The target was the PTS EIIA type-2 domain-containing protein.

Target sequence: MEILDILHPQCVNLNLKAKTKNELFEEMVDMMAAAGLLTNKKTALAAVKEREKLMSTGIGDGVAIPHAKCNAAEHLVAAFGRTGTGINYQSLDDEPVYLIFLLVTPESESSPHVKALARISRLLKHKFLRQSLLEAKTAQEVLDIIRDEDRRI

Starting binder: QSRKALIKKLFGYLDEMDDLLDELEEDPDEDFDDIEREVDELMEDFEDVAEDYEDVDDGDDEDMDEVSRRFDRLMRKLWRIELEEERRRRRRNQ

Here is the predicted structure of the unmutated complex.
């Protein structure tokens, strides 16, 4: 599985307006719904919020990977977001989050869910990749950066 | 292989990675890069078996949900350990 199989160009936002973690979830879920990728926007948002309560998905170094398994999409789908102002996310390192990958996975797709989360986490370990994503100027640049690094590892 | 056999392999990989992460927490100065590389290799093997699980259709298996829950906990542990090592390396370089 390649990350671009699940990350659609319409679900890349380089200028998120959210100022809080809940606003971030709403803005990103709204983007996925507007792209026609969700069967139930309310279910997706509720599931992401509920998963976040178990343990924070802010993994440090300015990155969060909010995710949930719920029957709000027909297949696993991802969204990418970036904010310049930083969001207080209660991340592992207590630093703001600037780069966000959101995953919504049908309950029946546990194995793709695990693979996507592992793959995205491995990509985001690399400081060079995080810096390139912070500097990207277009959605296509984001997609190209992710594709090239995904194929290298 | 049956889904049961694949689930047993998945739990086995999770156990092995968890043990290696415990070693890193107890003695972070001992071969951190080598142990982290071993965890990465086990993660790749885990992903491959998870893919094989999707190819086998011999019934419902609620154990895959438990695999997913344990995986979430393992990933958070890994993220925390890697952040702590990065902080240690930055302090040594100051």
């Amino acid at each position: 599985m390649e990350i671009l199989d699940i990350l659609h160009p319409q679900c890349v936002n380089l200028n998120l307006k959210a100022k809080t973690k809940n606003e971030l979830f709403e803005e990103m879920v709204d983007m996925m719904a507007a792209a026609g990728l969700l069967t139930n926007k309310k279910t997706a948002l509720a599931a992401v919020k509920e998963r976040e309560k178990l343990m924070s998905t802010g993994i440090g170094d300015g990155v969060a990977i909010p995710h949930a398994k719920c029957n709000a999409a027909e297949h696993l789908v991802a969204a990418f977001g970036r904010t310049g102002t930083g969001i207080n996310y209660q991340s592992l390192d207590d630093e703001p989050v600037y780069l966000i990958f959101l995953l919504v996975t049908p309950e029946s797709e546990s194995s793709p869910h695990v693979k996507a989360l592992a793959r995205i986490s491995r990509l985001l370990k690399h400081k060079f990749l995080r810096q390139s994503l912070l500097e990207a100027k277009t959605a296509q640049e984001v997609l190209d950066i992710i594709r090239d690094e995904d194929r290298r590892i | 292989q049956s889904r049961k056999a694949l689930i047993k392999k998945l739990f086995g990989y999770l156990d092995e990675m968890d043990d290696l992460l415990d070693e890193l927490e107890e003695d972070p100065d001992e071969d951190f890069d080598d142990i982290e590389r071993e965890v990465d290799e086990l993660m790749e093997d885990f992903e491959d078996v998870a893919e094989d699980y999707e190819d086998v259709d011999d019934g419902d298996d609620e154990d895959m949900d438990e695999v997913s829950r344990r995986f979430d906990r393992l990933m958070r542990k890994l993220w925390r350990i890697e952040l702590e090592e990065e902080r240690r390396r930055r302090r040594r370089n100051q």

All structures and all changes in binding described here came from computation, and none was measured.

## Mutant 1: position 68

When serine 68 to glutamate was put into the binder, predicted affinity for the target rose. Ser68, on the binder's third helix, had only grazed target Lys69, Ser110 and Val114. The longer, acidic glutamate lay against Lys69, formed a salt bridge with it and hydrogen-bonded to Ser110, which probably explained the gain, although contacts along the second helix also shifted. This mutant became the reference, the design on which further substitutions were made and judged.

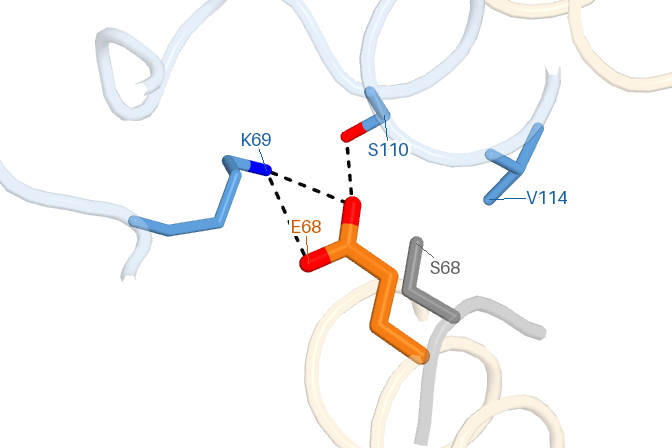
Serine 68 to glutamate, with the old side chain in gray, the new one in orange, and target Lys69, Ser110 and Val114 in blue. In every panel, a dashed line is a polar contact in that particular model; only those that persist from model to model count as bonds in the text.

## Mutant 2: position 79

With tryptophan 79 changed to phenylalanine, binding was expected to be poorer. Trp79, on the binder's third helix, had rested against target Ile59 and Ser121 and hydrogen-bonded to the serine. Phenylalanine kept Ile59 and touched target Lys125, but lost Ser121. Its smaller ring has no hydrogen-bond donor, which may have mattered in this background. Trp79 was kept.

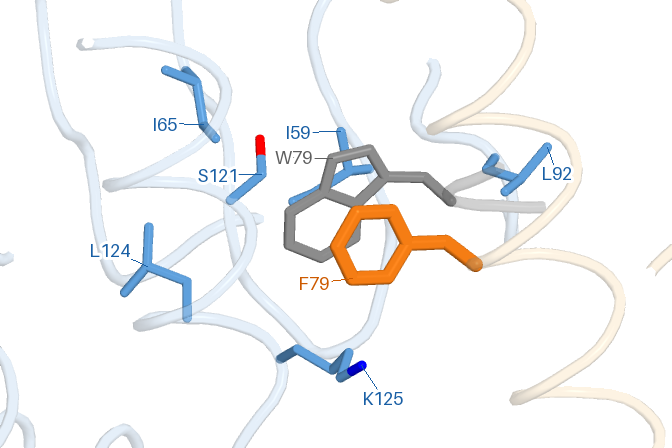
Tryptophan 79 to phenylalanine, among target residues including Ile59, Ser121, Leu124 and Lys125.

## Mutant 3: position 67

According to the prediction, valine 67 to isoleucine made the binder worse at holding the target. Neither side chain at this third-helix position made a lasting target contact. Elsewhere, binder Glu47 gained a salt bridge to target Arg119, while binder Ala50 and Glu54 lost contacts along target Glu109 to Ser111. These mixed shifts did not clearly explain the result. Val67 stayed.

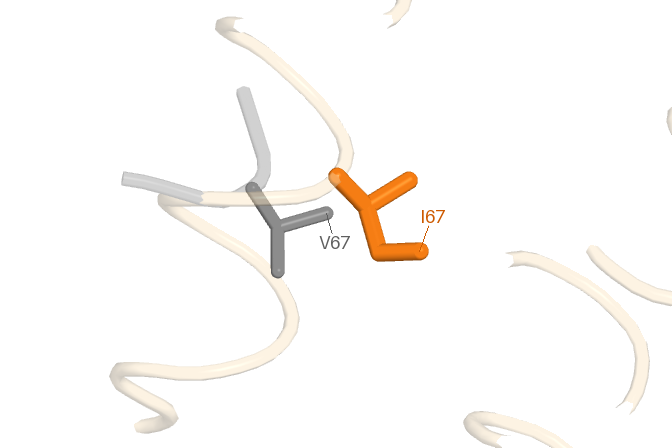
Valine 67 to isoleucine, with no target residue near enough to be drawn.

## Mutant 4: position 64

In the model, methionine 64 to leucine rendered the binder less sticky toward the target. Both the flexible methionine and the branched leucine reached target Ser110 from the third helix, so the contacts offered no explanation. The reference was unchanged.

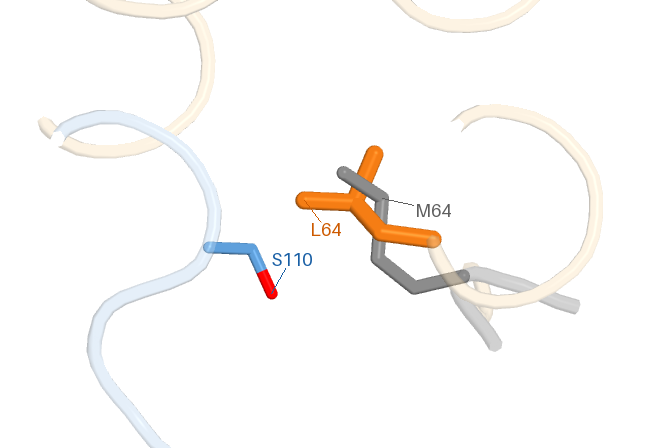
Methionine 64 to leucine, beside target Ser110.

## Mutant 5: positions 71 and 82

For phenylalanine 71 to leucine together with glutamate 82 to methionine, predicted binding was higher. Both sites lay on the binder's third helix. Phe71 had touched target Val114 and Leu117, whereas the smaller leucine met Val114 and Ala118. At position 82, a salt bridge with target Lys125 gave way to methionine packing against the same lysine.

On the second helix, binder Asp40 and Met43 gained contacts with target Arg122, and binder Phe46 with target Ala118, while some contacts around target Ser110 disappeared. Less bulk at 71 may have let that helix settle differently, but neither substitution was tested alone. Both were carried into the new reference.

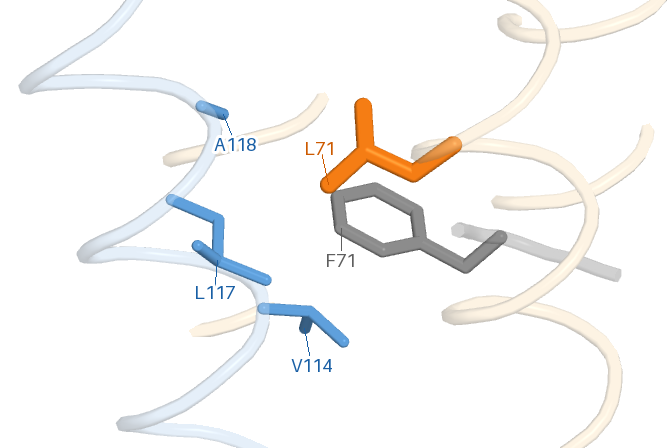
Phenylalanine 71 to leucine, with target Val114, Leu117 and Ala118.

## Mutant 6: positions 47 and 71

When glutamate 47 to alanine and leucine 71 to asparagine were introduced, computed affinity fell sharply. Glu47, on the binder's second helix, had lain along target Lys115, Ala118 and Arg119, with salt bridges to Arg119 and Arg122. Alanine offered only contact with Lys115 and a backbone hydrogen bond to target Ser111. Polar Asn71 scarcely reached target Val114, where leucine had covered both Val114 and Ala118. Charge pairing and nonpolar packing were lost together, so their costs could not be separated. Neither substitution was kept.

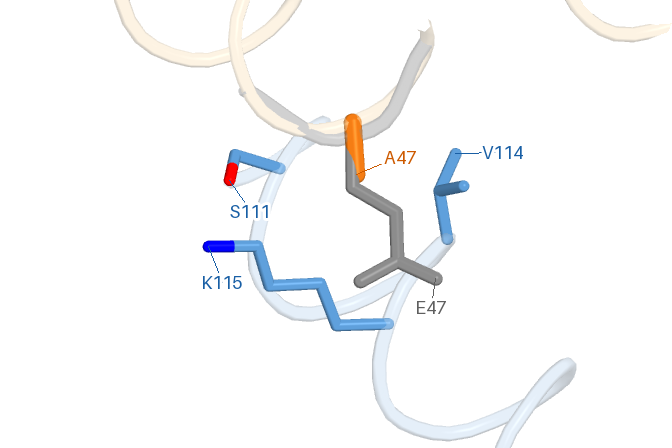
Glutamate 47 to alanine near target Ser111, Val114 and Lys115, with the old binder laid onto the new pose.

## Mutant 7: position 47

With glutamate 47 changed to aspartate, binding was expected to be much poorer. Aspartate kept the charge and the salt bridge to target Arg122. Being one methylene shorter, it lost the bridge to Arg119 and the packing along Lys115, Ala118 and Arg119. A new bridge from binder Glu44 to target Arg122 did not compensate, which suggested that position 47 needed reach as well as charge. Glu47 was retained.

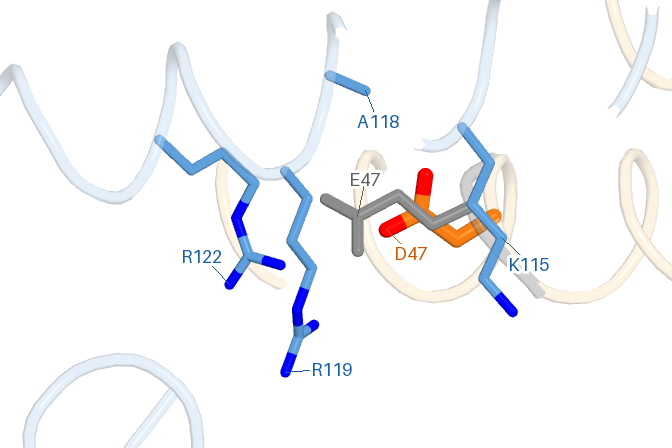
Glutamate 47 to aspartate, facing target Lys115, Ala118, Arg119 and Arg122.

## Mutant 8: position 47

According to the prediction, glutamate 47 to glutamine weakened the binder's hold. Glutamine, similar in length but neutral, preserved the packing along target Lys115, Ala118 and Arg119, but the salt bridges gave way to a hydrogen bond with Arg122. The penalty was smaller than with aspartate, consistent with length and charge each contributing. The reference stood.

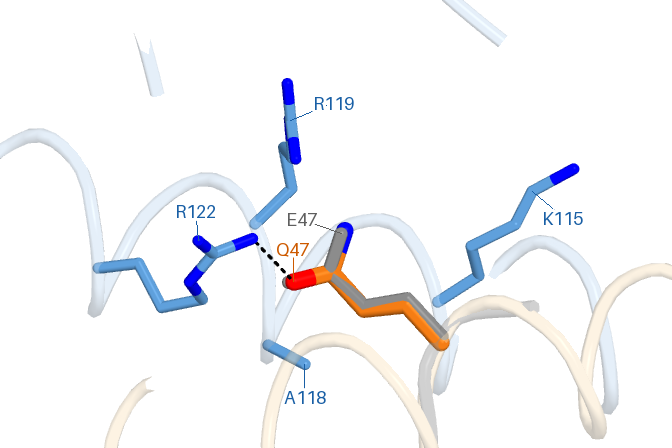
Glutamate 47 to glutamine, with target Lys115, Ala118, Arg119 and Arg122.

## Mutant 9: positions 47 and 68

In the model, glutamate 47 to arginine with glutamate 68 to aspartate rendered the binder far less sticky. No reliable bound arrangement emerged, so new contacts could not be read. In the reference, Glu47 paired with target arginines, and Glu68 bridged to target Lys69, hydrogen-bonded to His113 and touched Val114. Charge repulsion at 47 and shorter reach at 68 were both plausible causes. Both substitutions were dropped.

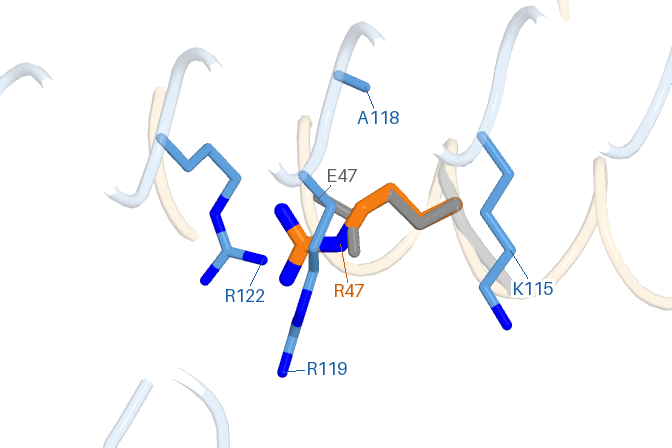
Glutamate 47 to arginine, laid onto the reference pose beside target Lys115, Ala118, Arg119 and Arg122.

## Mutant 10: position 71

For leucine 71 to glutamate, predicted binding was much lower. Leucine had covered the nonpolar side chains of target Val114 and Ala118, and the mutant could not be placed on the target with confidence. Burying a carboxylate there would probably strip away its water without supplying a charged partner. Leu71 stayed.

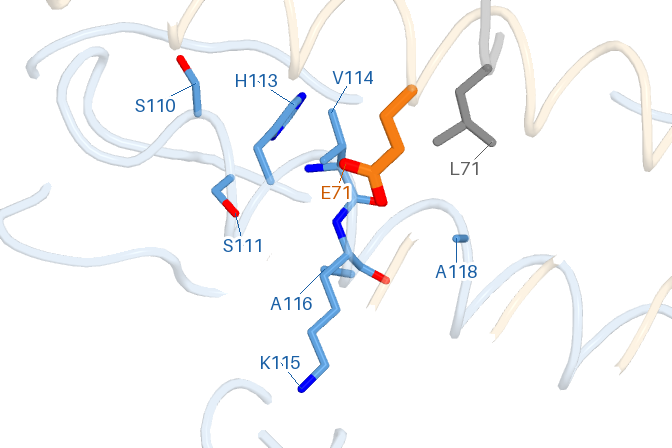
Leucine 71 to glutamate, laid onto the reference pose near target residues including His113, Val114 and Ala118.

## Mutant 11: position 68

When glutamate 68 to lysine was put into the binder, modelled affinity fell steeply. Lysine still lay against target His113 and Val114 and also reached Leu117. However, the salt bridge to target Lys69 and the hydrogen bond to His113 were gone, and the new positive charge sat near target Arg51. The charge reversal apparently outweighed the added packing. Glu68 was kept.

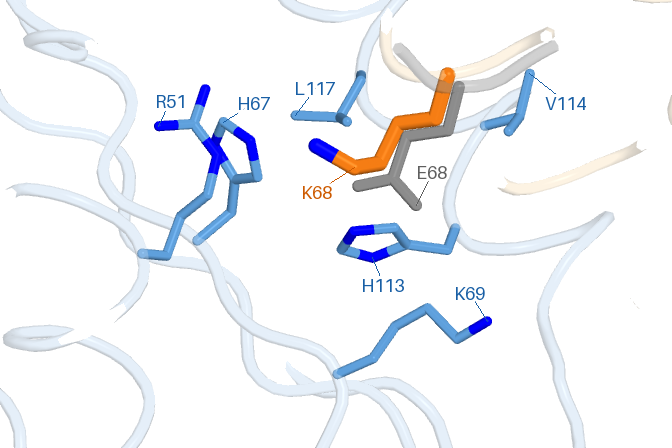
Glutamate 68 to lysine, among target residues including Arg51, Lys69, His113 and Val114.

## Mutant 12: position 47

With glutamate 47 changed to tryptophan, binding was expected to be far poorer. The complex was too uncertain for contacts to be assigned. A neutral indole could not replace the salt bridges to target Arg119 and Arg122, and since neutral glutamine had cost less, its bulk probably added to the penalty. The reference was unchanged.

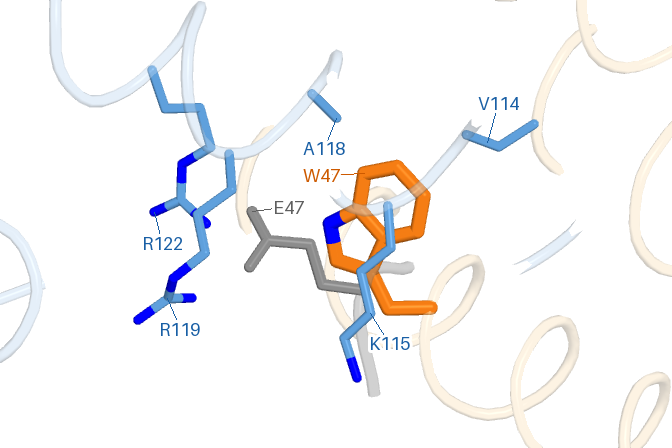
Glutamate 47 to tryptophan, laid onto the reference pose by target Val114, Lys115, Ala118, Arg119 and Arg122.

## Mutant 13: position 71

According to the prediction, leucine 71 to methionine made the binder worse at holding the target. Methionine kept target Val114 but lost Ala118, and binder Phe46 also lost its contact with that alanine. A nonpolar replacement was tolerated better than glutamate had been, but leucine's branched shape seemed the closer fit. Leu71 was retained.

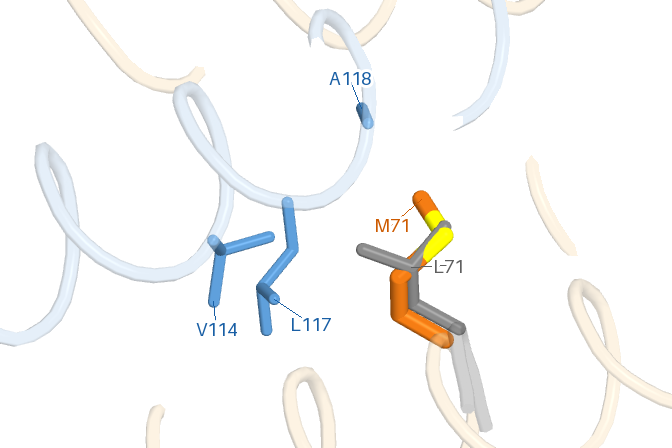
Leucine 71 to methionine, with target Val114, Leu117 and Ala118.

## Mutant 14: positions 40 and 68

In the model, aspartate 40 to asparagine plus glutamate 68 to isoleucine rendered the binder less sticky. Asp40, on the binder's second helix, had formed salt bridges with target Arg122 and Lys125, whereas asparagine only hydrogen-bonded to Lys125. Isoleucine nestled among target Lys69, Ser110, His113 and Val114 without glutamate's salt bridge or hydrogen bond. Each substitution removed an acid facing a basic surface, so either could have contributed. Neither was carried forward.

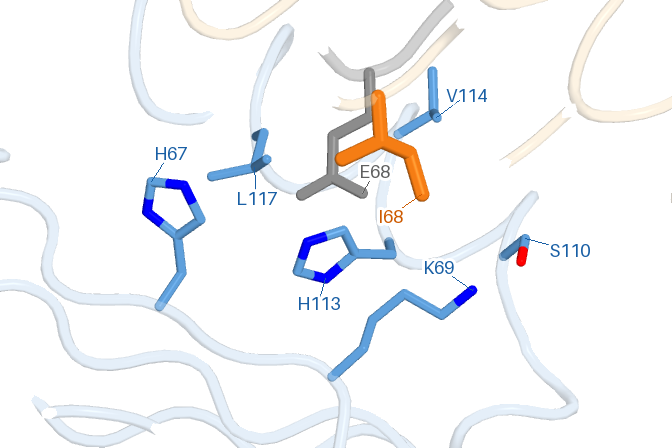
Glutamate 68 to isoleucine, among target residues including Lys69, Ser110, His113 and Val114.

## Mutant 15: position 43

For methionine 43 to tyrosine, computed binding was lower. From the second helix, both side chains touched target Ala118 and Arg122, so the contacts did not account for the loss. A rigid ring may simply have fitted less well than a flexible chain. Met43 stayed.

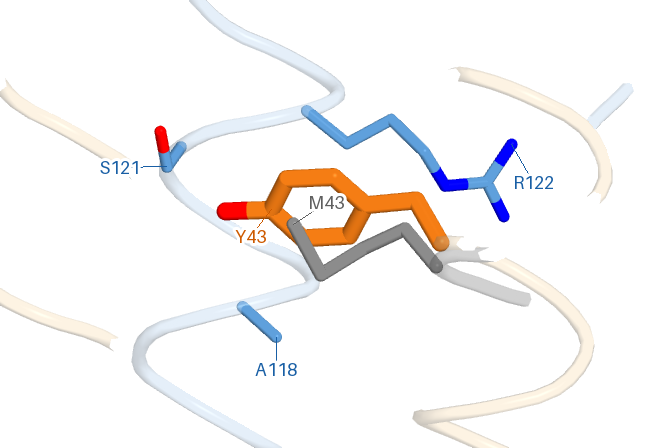
Methionine 43 to tyrosine, beside target Ala118, Ser121 and Arg122.

## Mutant 16: position 75

When methionine 75 to isoleucine was introduced, predicted affinity rose. Met75, on the binder's third helix, had leaned on target Leu117 and Ser121. Isoleucine kept Ser121 and exchanged Leu117 for Ile59, a target loop residue also touched by binder Trp79. The compact, branched side chain may have tightened this nonpolar cluster. This mutant became the reference.

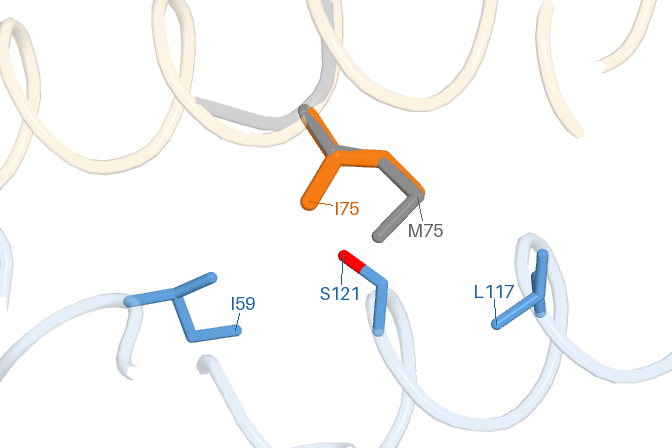
Methionine 75 to isoleucine, with target Ile59, Leu117 and Ser121.

## Mutant 17: position 83

With leucine 83 changed to histidine, binding was expected to be much poorer. Leu83, further along the binder's third helix, had rested against the target loop residues Asp61 and Asp93. The mutant gave no trustworthy complex, leaving the cause uncertain, though a flat, polar ring may have suited that space poorly. Leu83 was kept.

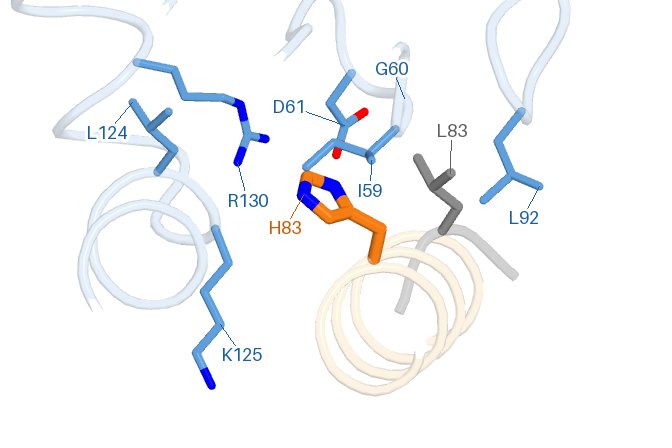
Leucine 83 to histidine, laid onto the reference pose near target residues including Gly60, Asp61 and Leu92.

## Mutant 18: position 79

According to the prediction, tryptophan 79 to phenylalanine this time left the binder about as good at holding the target. Trp79 had contacted target Ile59, Gly60, Val63, Leu124 and Lys125 and hydrogen-bonded to Ser121. Phenylalanine lost that bond, Gly60 and Val63, but lay against Ile59, Ser121, Leu124 and Lys125, and binder Glu86 gained a salt bridge to target Lys127. The same substitution had been unfavorable in mutant 2, before positions 71, 75 and 82 changed, so its cost apparently depended on its surroundings. The reference kept Trp79.

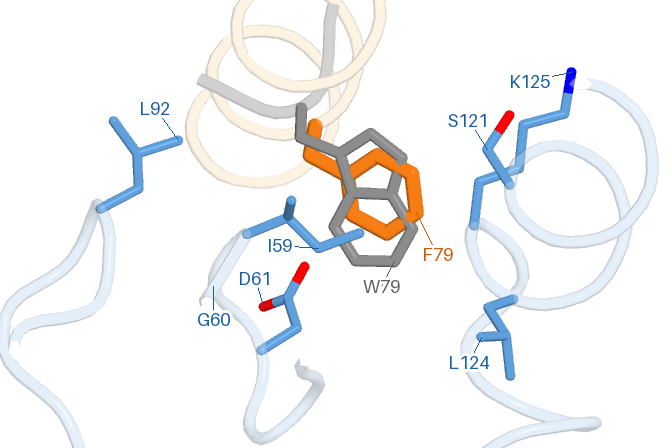
Tryptophan 79 to phenylalanine, among target residues including Ile59, Gly60, Ser121, Leu124 and Lys125.

## Final design

The best design was mutant 16, which carried serine 68 to glutamate, phenylalanine 71 to leucine, methionine 75 to isoleucine and glutamate 82 to methionine. It was predicted to bind far better than the starting binder, and its interface was modelled with confidence.

Final binder: QSRKALIKKLFGYLDEMDDLLDELEEDPDEDFDDIEREVDELMEDFEDVAEDYEDVDDGDDEDMDEVERRLDRLIRKLWRIMLEEERRRRRRNQ

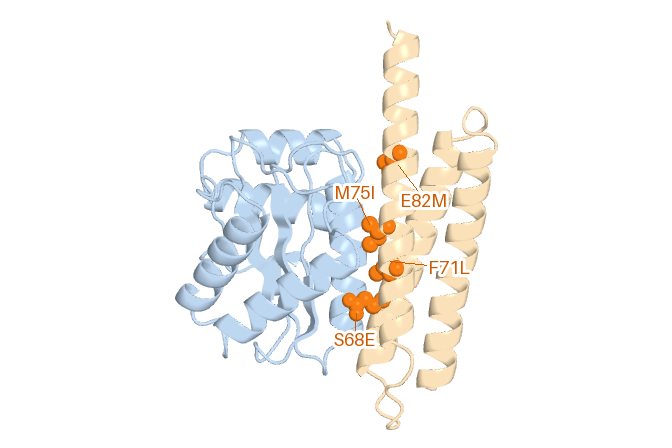
The whole final complex, with the target in pale blue, the binder in pale orange and the side chains that differ from the start as orange spheres.

## What the predictions favored

The predictions favored long acidic side chains opposite the target's basic residues. Binder position 47 did best as glutamate, which reached both target Arg119 and Arg122, and position 68 as glutamate paired with target Lys69. Binder Asp40, Glu51, Asp65 and Asp72 made further salt bridges, though none was tested alone.

Nonpolar side chains of particular shapes carried much of the remaining interface. The models favored binder Leu71 against target Val114 and Ala118, binder Ile75 against target Ile59 and Ser121, and binder Leu83 against the target loops. Position 79 suited tryptophan, with phenylalanine comparable only in the later background. Methionine was preferred at 43 and 64, and valine at 67, over the one alternative tried at each. The separate value of binder Met82 remained unknown.

The changes to avoid, by these predictions, were shortening, neutralizing or enlarging the binder's Glu47, placing positive charge at 68, burying an acid at 71 and putting histidine at 83.